A nanobody against ribosome-binding factor A

The starting design is a nanobody modelled against a largely helical face of ribosome-binding factor A from Flavobacteriales. All three binding loops take part, helped by framework residues. Every structure and binding effect described here comes from computation, not measurement.

Target sequence: MDSNRQRKVNQLLQEELAEIFRQQSADIGKNLLISVTEVKISVDLSTAKVYLSIFPPEKRSDLIEEIGIVKSQIRKILGLKLAKQLRRIPELIFRLDTTLDDIEKINKALKDGDENNILNK

Starting design: QVQLQESGGGLVQAGGSLRLSCAASGNTYIIITMGWYRQAPGKEREFVAAILGGSTTFYADSVKGRFTISRDNAKNTVYLQMNSLKPEDTAVYYCASNGGTYWGQGTQVTVSS

Numbering is sequential along each chain, not by an antibody scheme. CDR1 lies against the target's Gln24, Lys76 and Ile77, CDR2 runs along its Lys59, Leu63 and Glu66, and CDR3 meets its Gln23 and Gln24. The framework touches target Asp27 and Ile28. Each trial alters the working design, the best so far, and is judged against it.

The first trial changes Ile31 to Leu in CDR1, and Ala50 to Ser and Leu52 to Thr in CDR2. Ile31 grazes target Gln73, Ala50 rests on target Ile28, and Leu52 on target Leu63 and Glu66. Per the model, binding moves sharply downward. No reliable pose emerges, perhaps because two nonpolar contacts turn polar together.

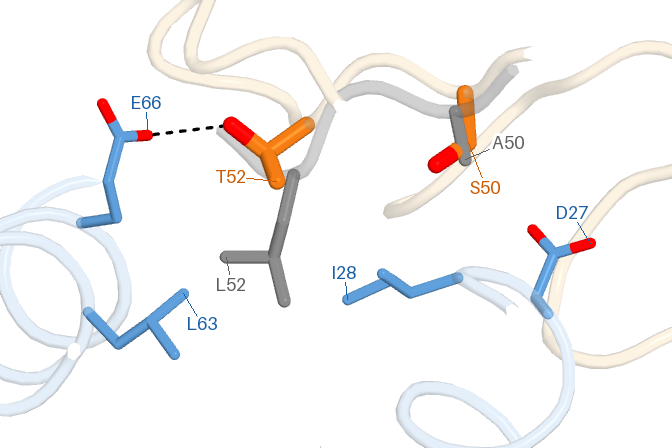
Leu52 to Thr and Ala50 to Ser near target Ile28, Leu63 and Glu66, with old side chains gray, new ones orange and target residues blue. Each close-up shows one of several predicted models, with close polar atoms joined by dashes; the text counts only contacts that most of the models share.

The next trial changes only Leu52 to His, at the same contact with target Leu63 and Glu66. The binder is predicted to hold on far more loosely. Its placement becomes uncertain, suggesting that a polar ring substitutes poorly for leucine here.

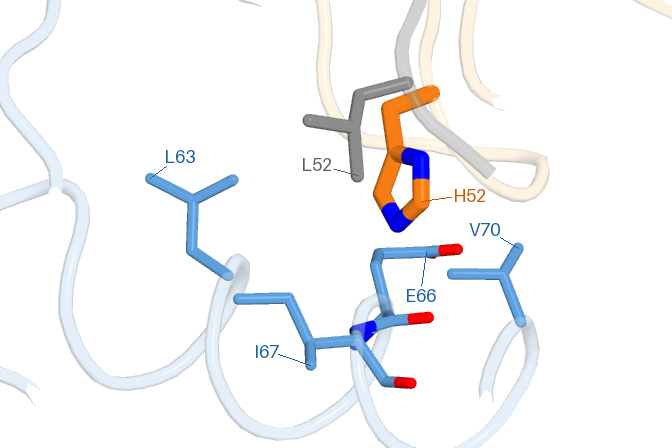
Leu52 to His, laid onto the earlier design's pose, near target Leu63 and Glu66.

Thr33 to Tyr, Ser55 to Lys and Gly99 to Leu come together. Thr33 hydrogen-bonds to target Gln24, Ser55 to target Glu66, and Gly99 in CDR3 brushes target Gln23, Gln24 and Asp27. The prediction is a much worse binder. No dependable pose remains, and any of these larger side chains could crowd the interface.

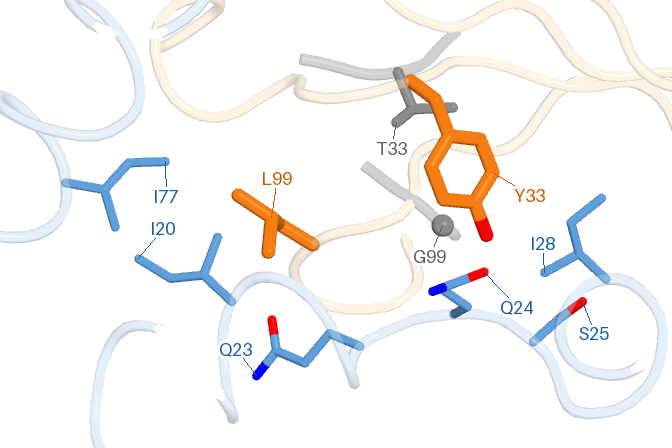
Thr33 to Tyr and Gly99 to Leu near target Gln23, Gln24 and Ile28.

Another trial combines Ile32 to Thr, Gly53 to Lys and Tyr59 to Gln. Ile32 sits against target Gln24 and Ile77, while Gly53 skims target Glu66 and Val70, and Tyr59 skims target Asn31. The computed outcome is strongly negative for binding. The pose is unresolved, and the loss of nonpolar bulk at 32 is one possible cause.

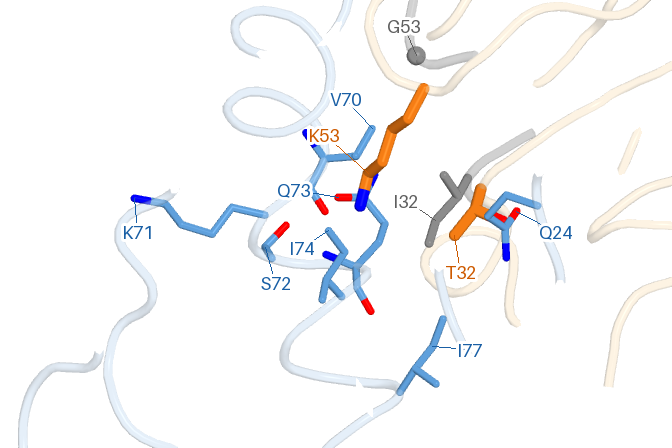
Ile32 to Thr and Gly53 to Lys, laid onto the earlier design's pose, near target Gln24, Val70 and Ile77.

Next come Tyr29 to Asp, Ile30 to Leu and Thr101 to Leu. The old residues respectively touch target Lys76, touch target Ile77 and hydrogen-bond to target Gln23. Modelled binding moves sharply upward. Asp29 forms a salt bridge with Lys76 and Leu30 reaches Lys76 and Leu80, though Leu101 only grazes Gln23. The binder's Ile32 adds contact with target Ile74, while Thr33 and Asn98 gain backbone hydrogen bonds to target Gln24 and Gln23. Charge pairing and a better-seated CDR1 may both contribute. All three replacements enter the working design.

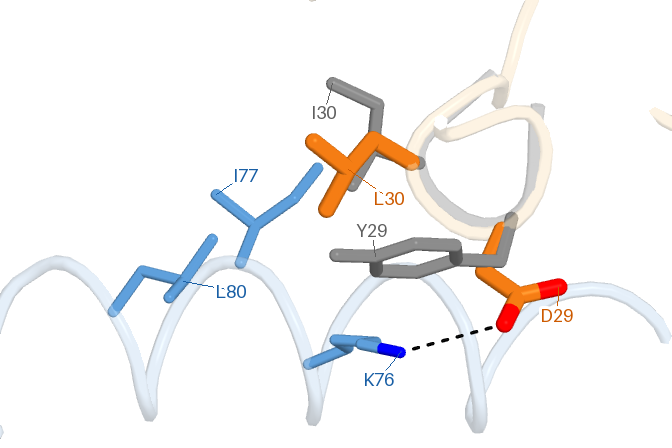
Ile30 to Leu and Tyr29 to Asp beside target Lys76, Ile77 and Leu80.

Gly54 to Arg, Phe58 to Glu and Asn98 to Met follow. Gly54 bonds through its backbone to target Glu66, Phe58 covers target Ile28, Leu32 and Lys59, and Asn98 meets target Gln23 and Gln24. The variant is expected to grip far more weakly. It has no trustworthy pose, possibly because a charge now faces the nonpolar patch that Phe58 covered.

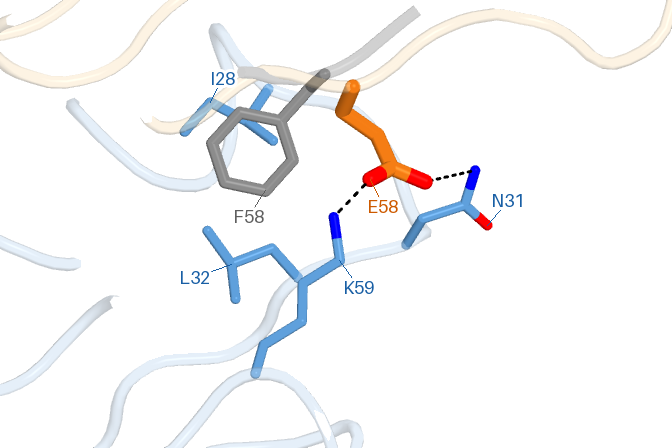
Phe58 to Glu near target Ile28, Leu32 and Lys59.

The seventh trial makes Leu30 to Gly, Leu52 to Met and Gly100 to Arg. Leu30 lies on target Lys76 and Leu80, Leu52 on target Leu63 and Glu66, and Gly100 hardly reaches target Gln23. The model gives a much poorer binder. Arg100 gains a salt bridge to target Asp27, but the binder's Tyr37 loses its hydrogen bond there. Gly30 makes little contact and Met52 keeps only Leu63, so the losses apparently outweigh the new charge pair.

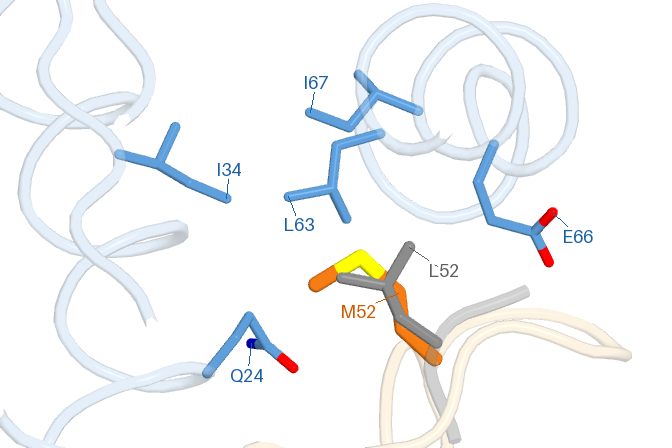
Leu52 to Met near target Leu63, Glu66 and Ile67.

Gly99 to Arg is tried alone. In the working design this glycine makes a backbone hydrogen bond to target Gln23. The computed effect on binding is heavily unfavorable. No convincing pose survives, which suggests that the loop needs glycine's small size or flexibility here.

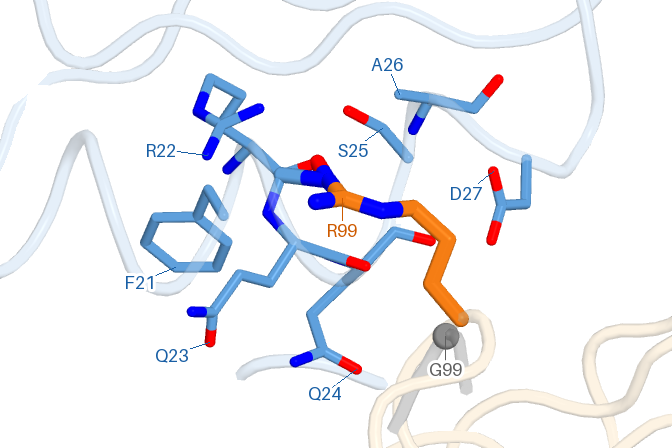
Gly99 to Arg near target Gln23, Gln24 and Asp27.

Thr56 to Val alters a CDR2 residue resting on target Leu63. Predicted binding moves upward. Val56 touches target Asp62 and Glu66 as well as Leu63. Exchanging a hydroxyl for a methyl keeps the branched shape and probably suits the leucine and the carbon portions of its acidic neighbors. Val56 joins the working design.

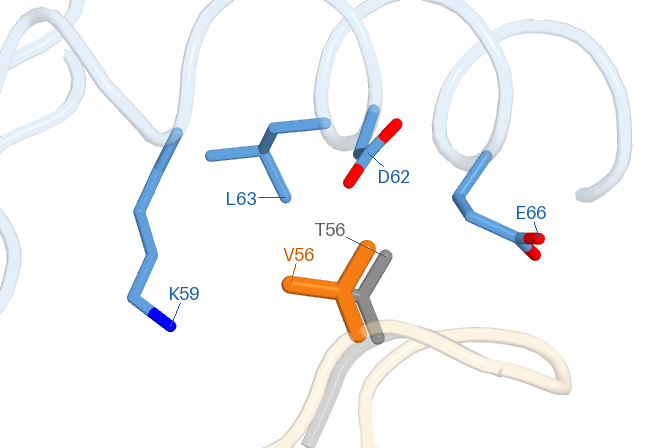
Thr56 to Val beside target Asp62, Leu63 and Glu66.

Thr33 to Arg, Leu52 to Gly and Phe58 to Tyr are then combined. The old residues engage, respectively, target Gln24, the Leu63 and Glu66 pair, and the patch around Ile28. The modelled hold on the target is far looser. Arg33 forms a salt bridge and Tyr58 a hydrogen bond with Glu66, but the binder's Gly54 and Ser55 lose their bonds to it. Neither Gly52 nor Val56 packs against Leu63, so the new polar contacts seem poor compensation for a disturbed CDR2.

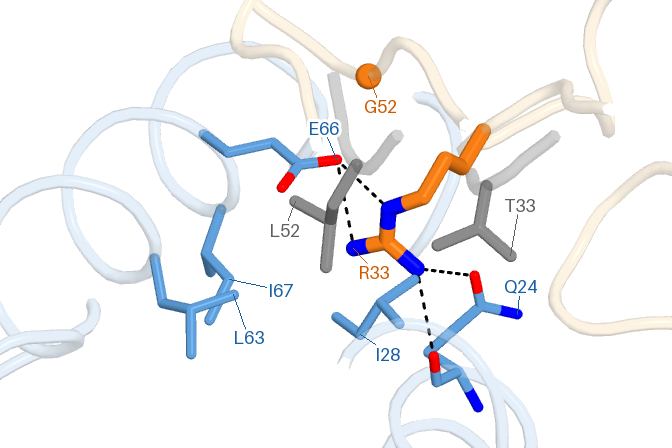
Thr33 to Arg and Leu52 to Gly near target Gln24, Leu63 and Glu66.

The next set is Leu30 to Ile, Leu52 to Phe and Leu101 to Arg. Leu30 now spans target Lys76, Ile77 and Leu80, Leu52 meets target Leu63 and Glu66, and Leu101 brushes target Gln23. A worse binder is predicted. Phe52 extends to target Gln24, Ile67 and Val70, but Ile30 retains only Ile77. Arg101 stays marginal, and Gly99 loses its bond to Gln23. These losses may cancel any benefit from the ring.

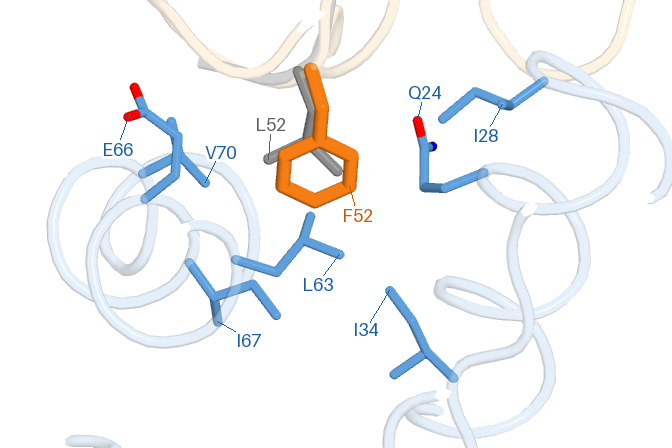
Leu52 to Phe among target Gln24, Leu63, Glu66, Ile67 and Val70.

Ile31 to Leu, Ile32 to Leu and Ser55 to Thr are conservative replacements. Ile31 skims target Gln73, Ile32 contacts target Gln24, Ile74 and Ile77, and Ser55 bonds to target Glu66. The computed outcome is negative for binding. Leu31 loses its light contact, but Leu32 adds target Val70 and Gln73 and Thr55 keeps the hydrogen bond, so the contacts offer no clear explanation.

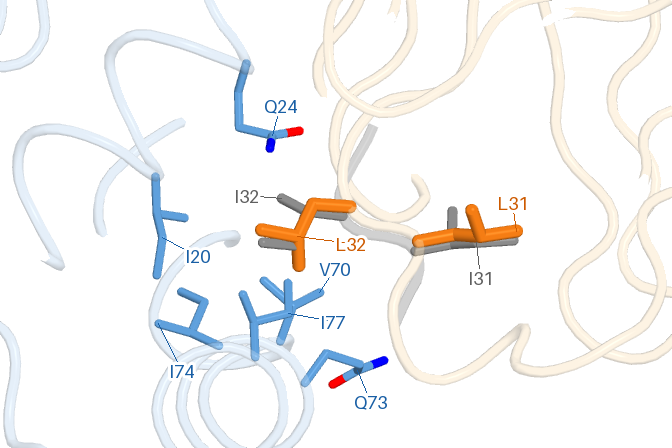
Ile32 to Leu and Ile31 to Leu near target Gln73, Ile74 and Ile77.

Asp29 to Glu lengthens the side chain that pairs with target Lys76. Per the model, binding moves neither up nor down to any clear degree. Glu29 touches the lysine without the salt bridge, so that particular bond appears dispensable when the charge is kept. Asp29 stays.

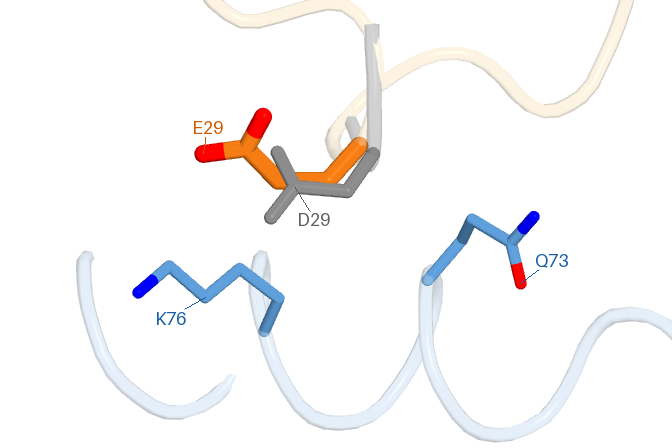
Asp29 to Glu beside target Gln73 and Lys76.

Asp29 to Trp puts a large neutral ring at the same contact with target Lys76. The binder is predicted to hold on more loosely. Trp29 touches the lysine, but the salt bridge goes, as does Leu30's contact with it. Lost charge, added bulk or both could be responsible.

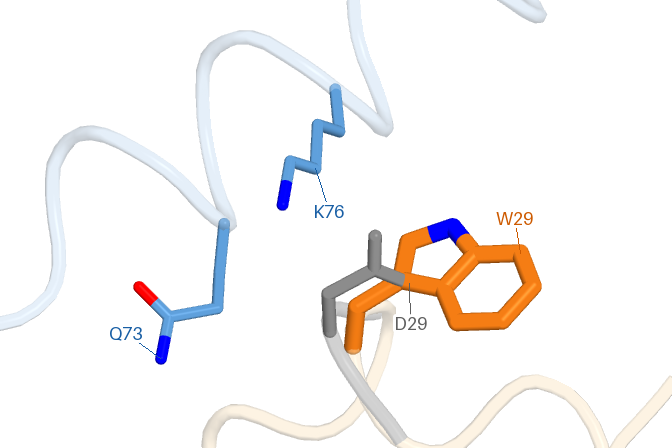
Asp29 to Trp beside target Gln73 and Lys76.

Leu30 to Gln, Gly53 to Leu and Gly99 to Ser are tested together. Leu30 covers target Lys76, Ile77 and Leu80, Gly53 grazes target Glu66 and Val70, and Gly99 bonds to target Gln23. The result is a much worse binder in the model. Its pose is uncertain, as with every replacement of Gly99, although the other changes may contribute.

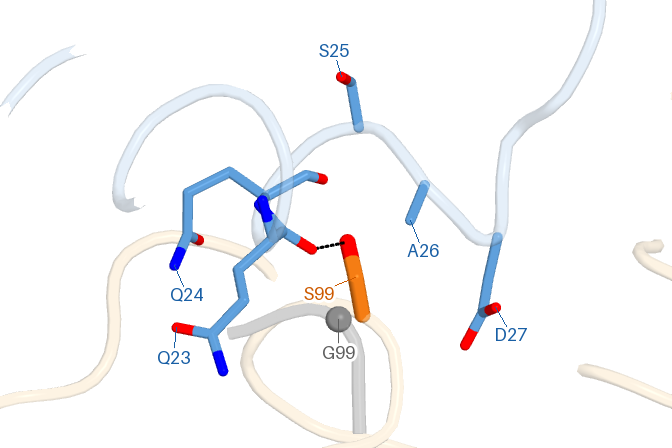
Gly99 to Ser near target Gln23, Gln24 and Asp27.

The sixteenth trial makes Asp29 to Gln, Gly53 to Leu and Gly54 to Met. Asp29 pairs with target Lys76, Gly53 lies near target Glu66 and Val70, and Gly54 bonds to that glutamate. The computed outcome is strongly negative. Leu53 reaches Val70 and Met54 keeps the backbone bond, but the salt bridge disappears. The binder's Ile32 also leaves target Ile74 and its Leu52 leaves target Leu63, suggesting that the added bulk shifts the loops.

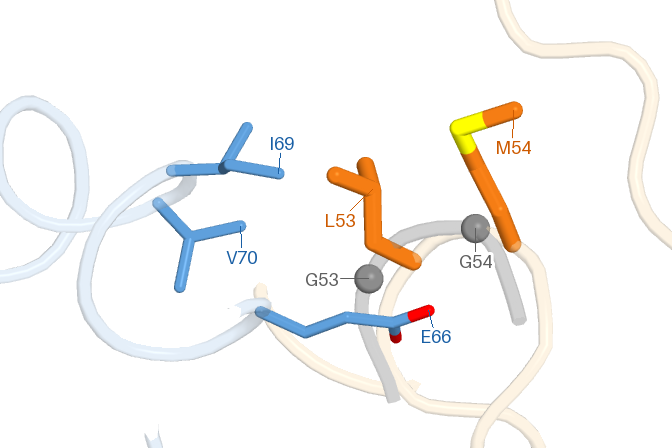
Gly53 to Leu and Gly54 to Met near target Glu66 and Val70.

The best design overall carries Tyr29 to Asp, Ile30 to Leu, Thr56 to Val and Thr101 to Leu. It is predicted to bind far better than the start, through a confidently modelled interface.

Final design: QVQLQESGGGLVQAGGSLRLSCAASGNTDLIITMGWYRQAPGKEREFVAAILGGSVTFYADSVKGRFTISRDNAKNTVYLQMNSLKPEDTAVYYCASNGGLYWGQGTQVTVSS

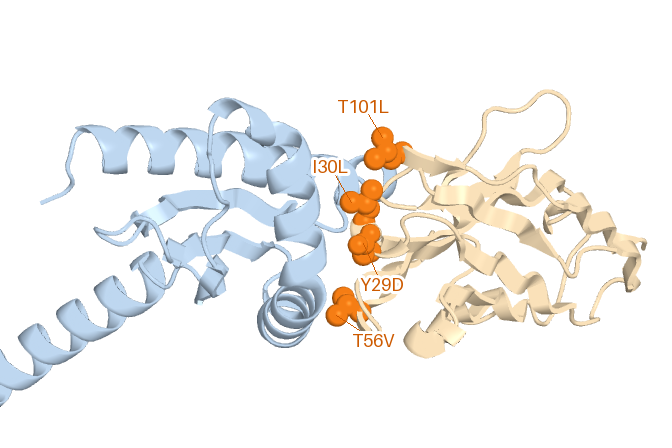
The final complex, with the target pale blue, the binder pale orange and side chains that differ from the start as orange spheres.

For this target, the predictions favor an acidic residue at binder position 29 facing target Lys76, with Leu30 and Ile32 covering the nonpolar surface of target Ile74, Ile77 and Leu80. They favor Leu52 and Val56 against target Leu63, and retaining Phe58 over target Ile28 and Leu32. Around this packing, the preferred designs keep hydrogen bonds from Thr33 to target Gln24, Tyr37 to target Asp27, Gly54 and Ser55 to target Glu66, and the CDR3 backbone to target Gln23. Single replacements argue against tryptophan at 29, histidine at 52 and arginine at 99. Combined ones, less decisively, argue against enlarging Gly53 or Gly54 and against gaining a salt bridge at the expense of existing packing.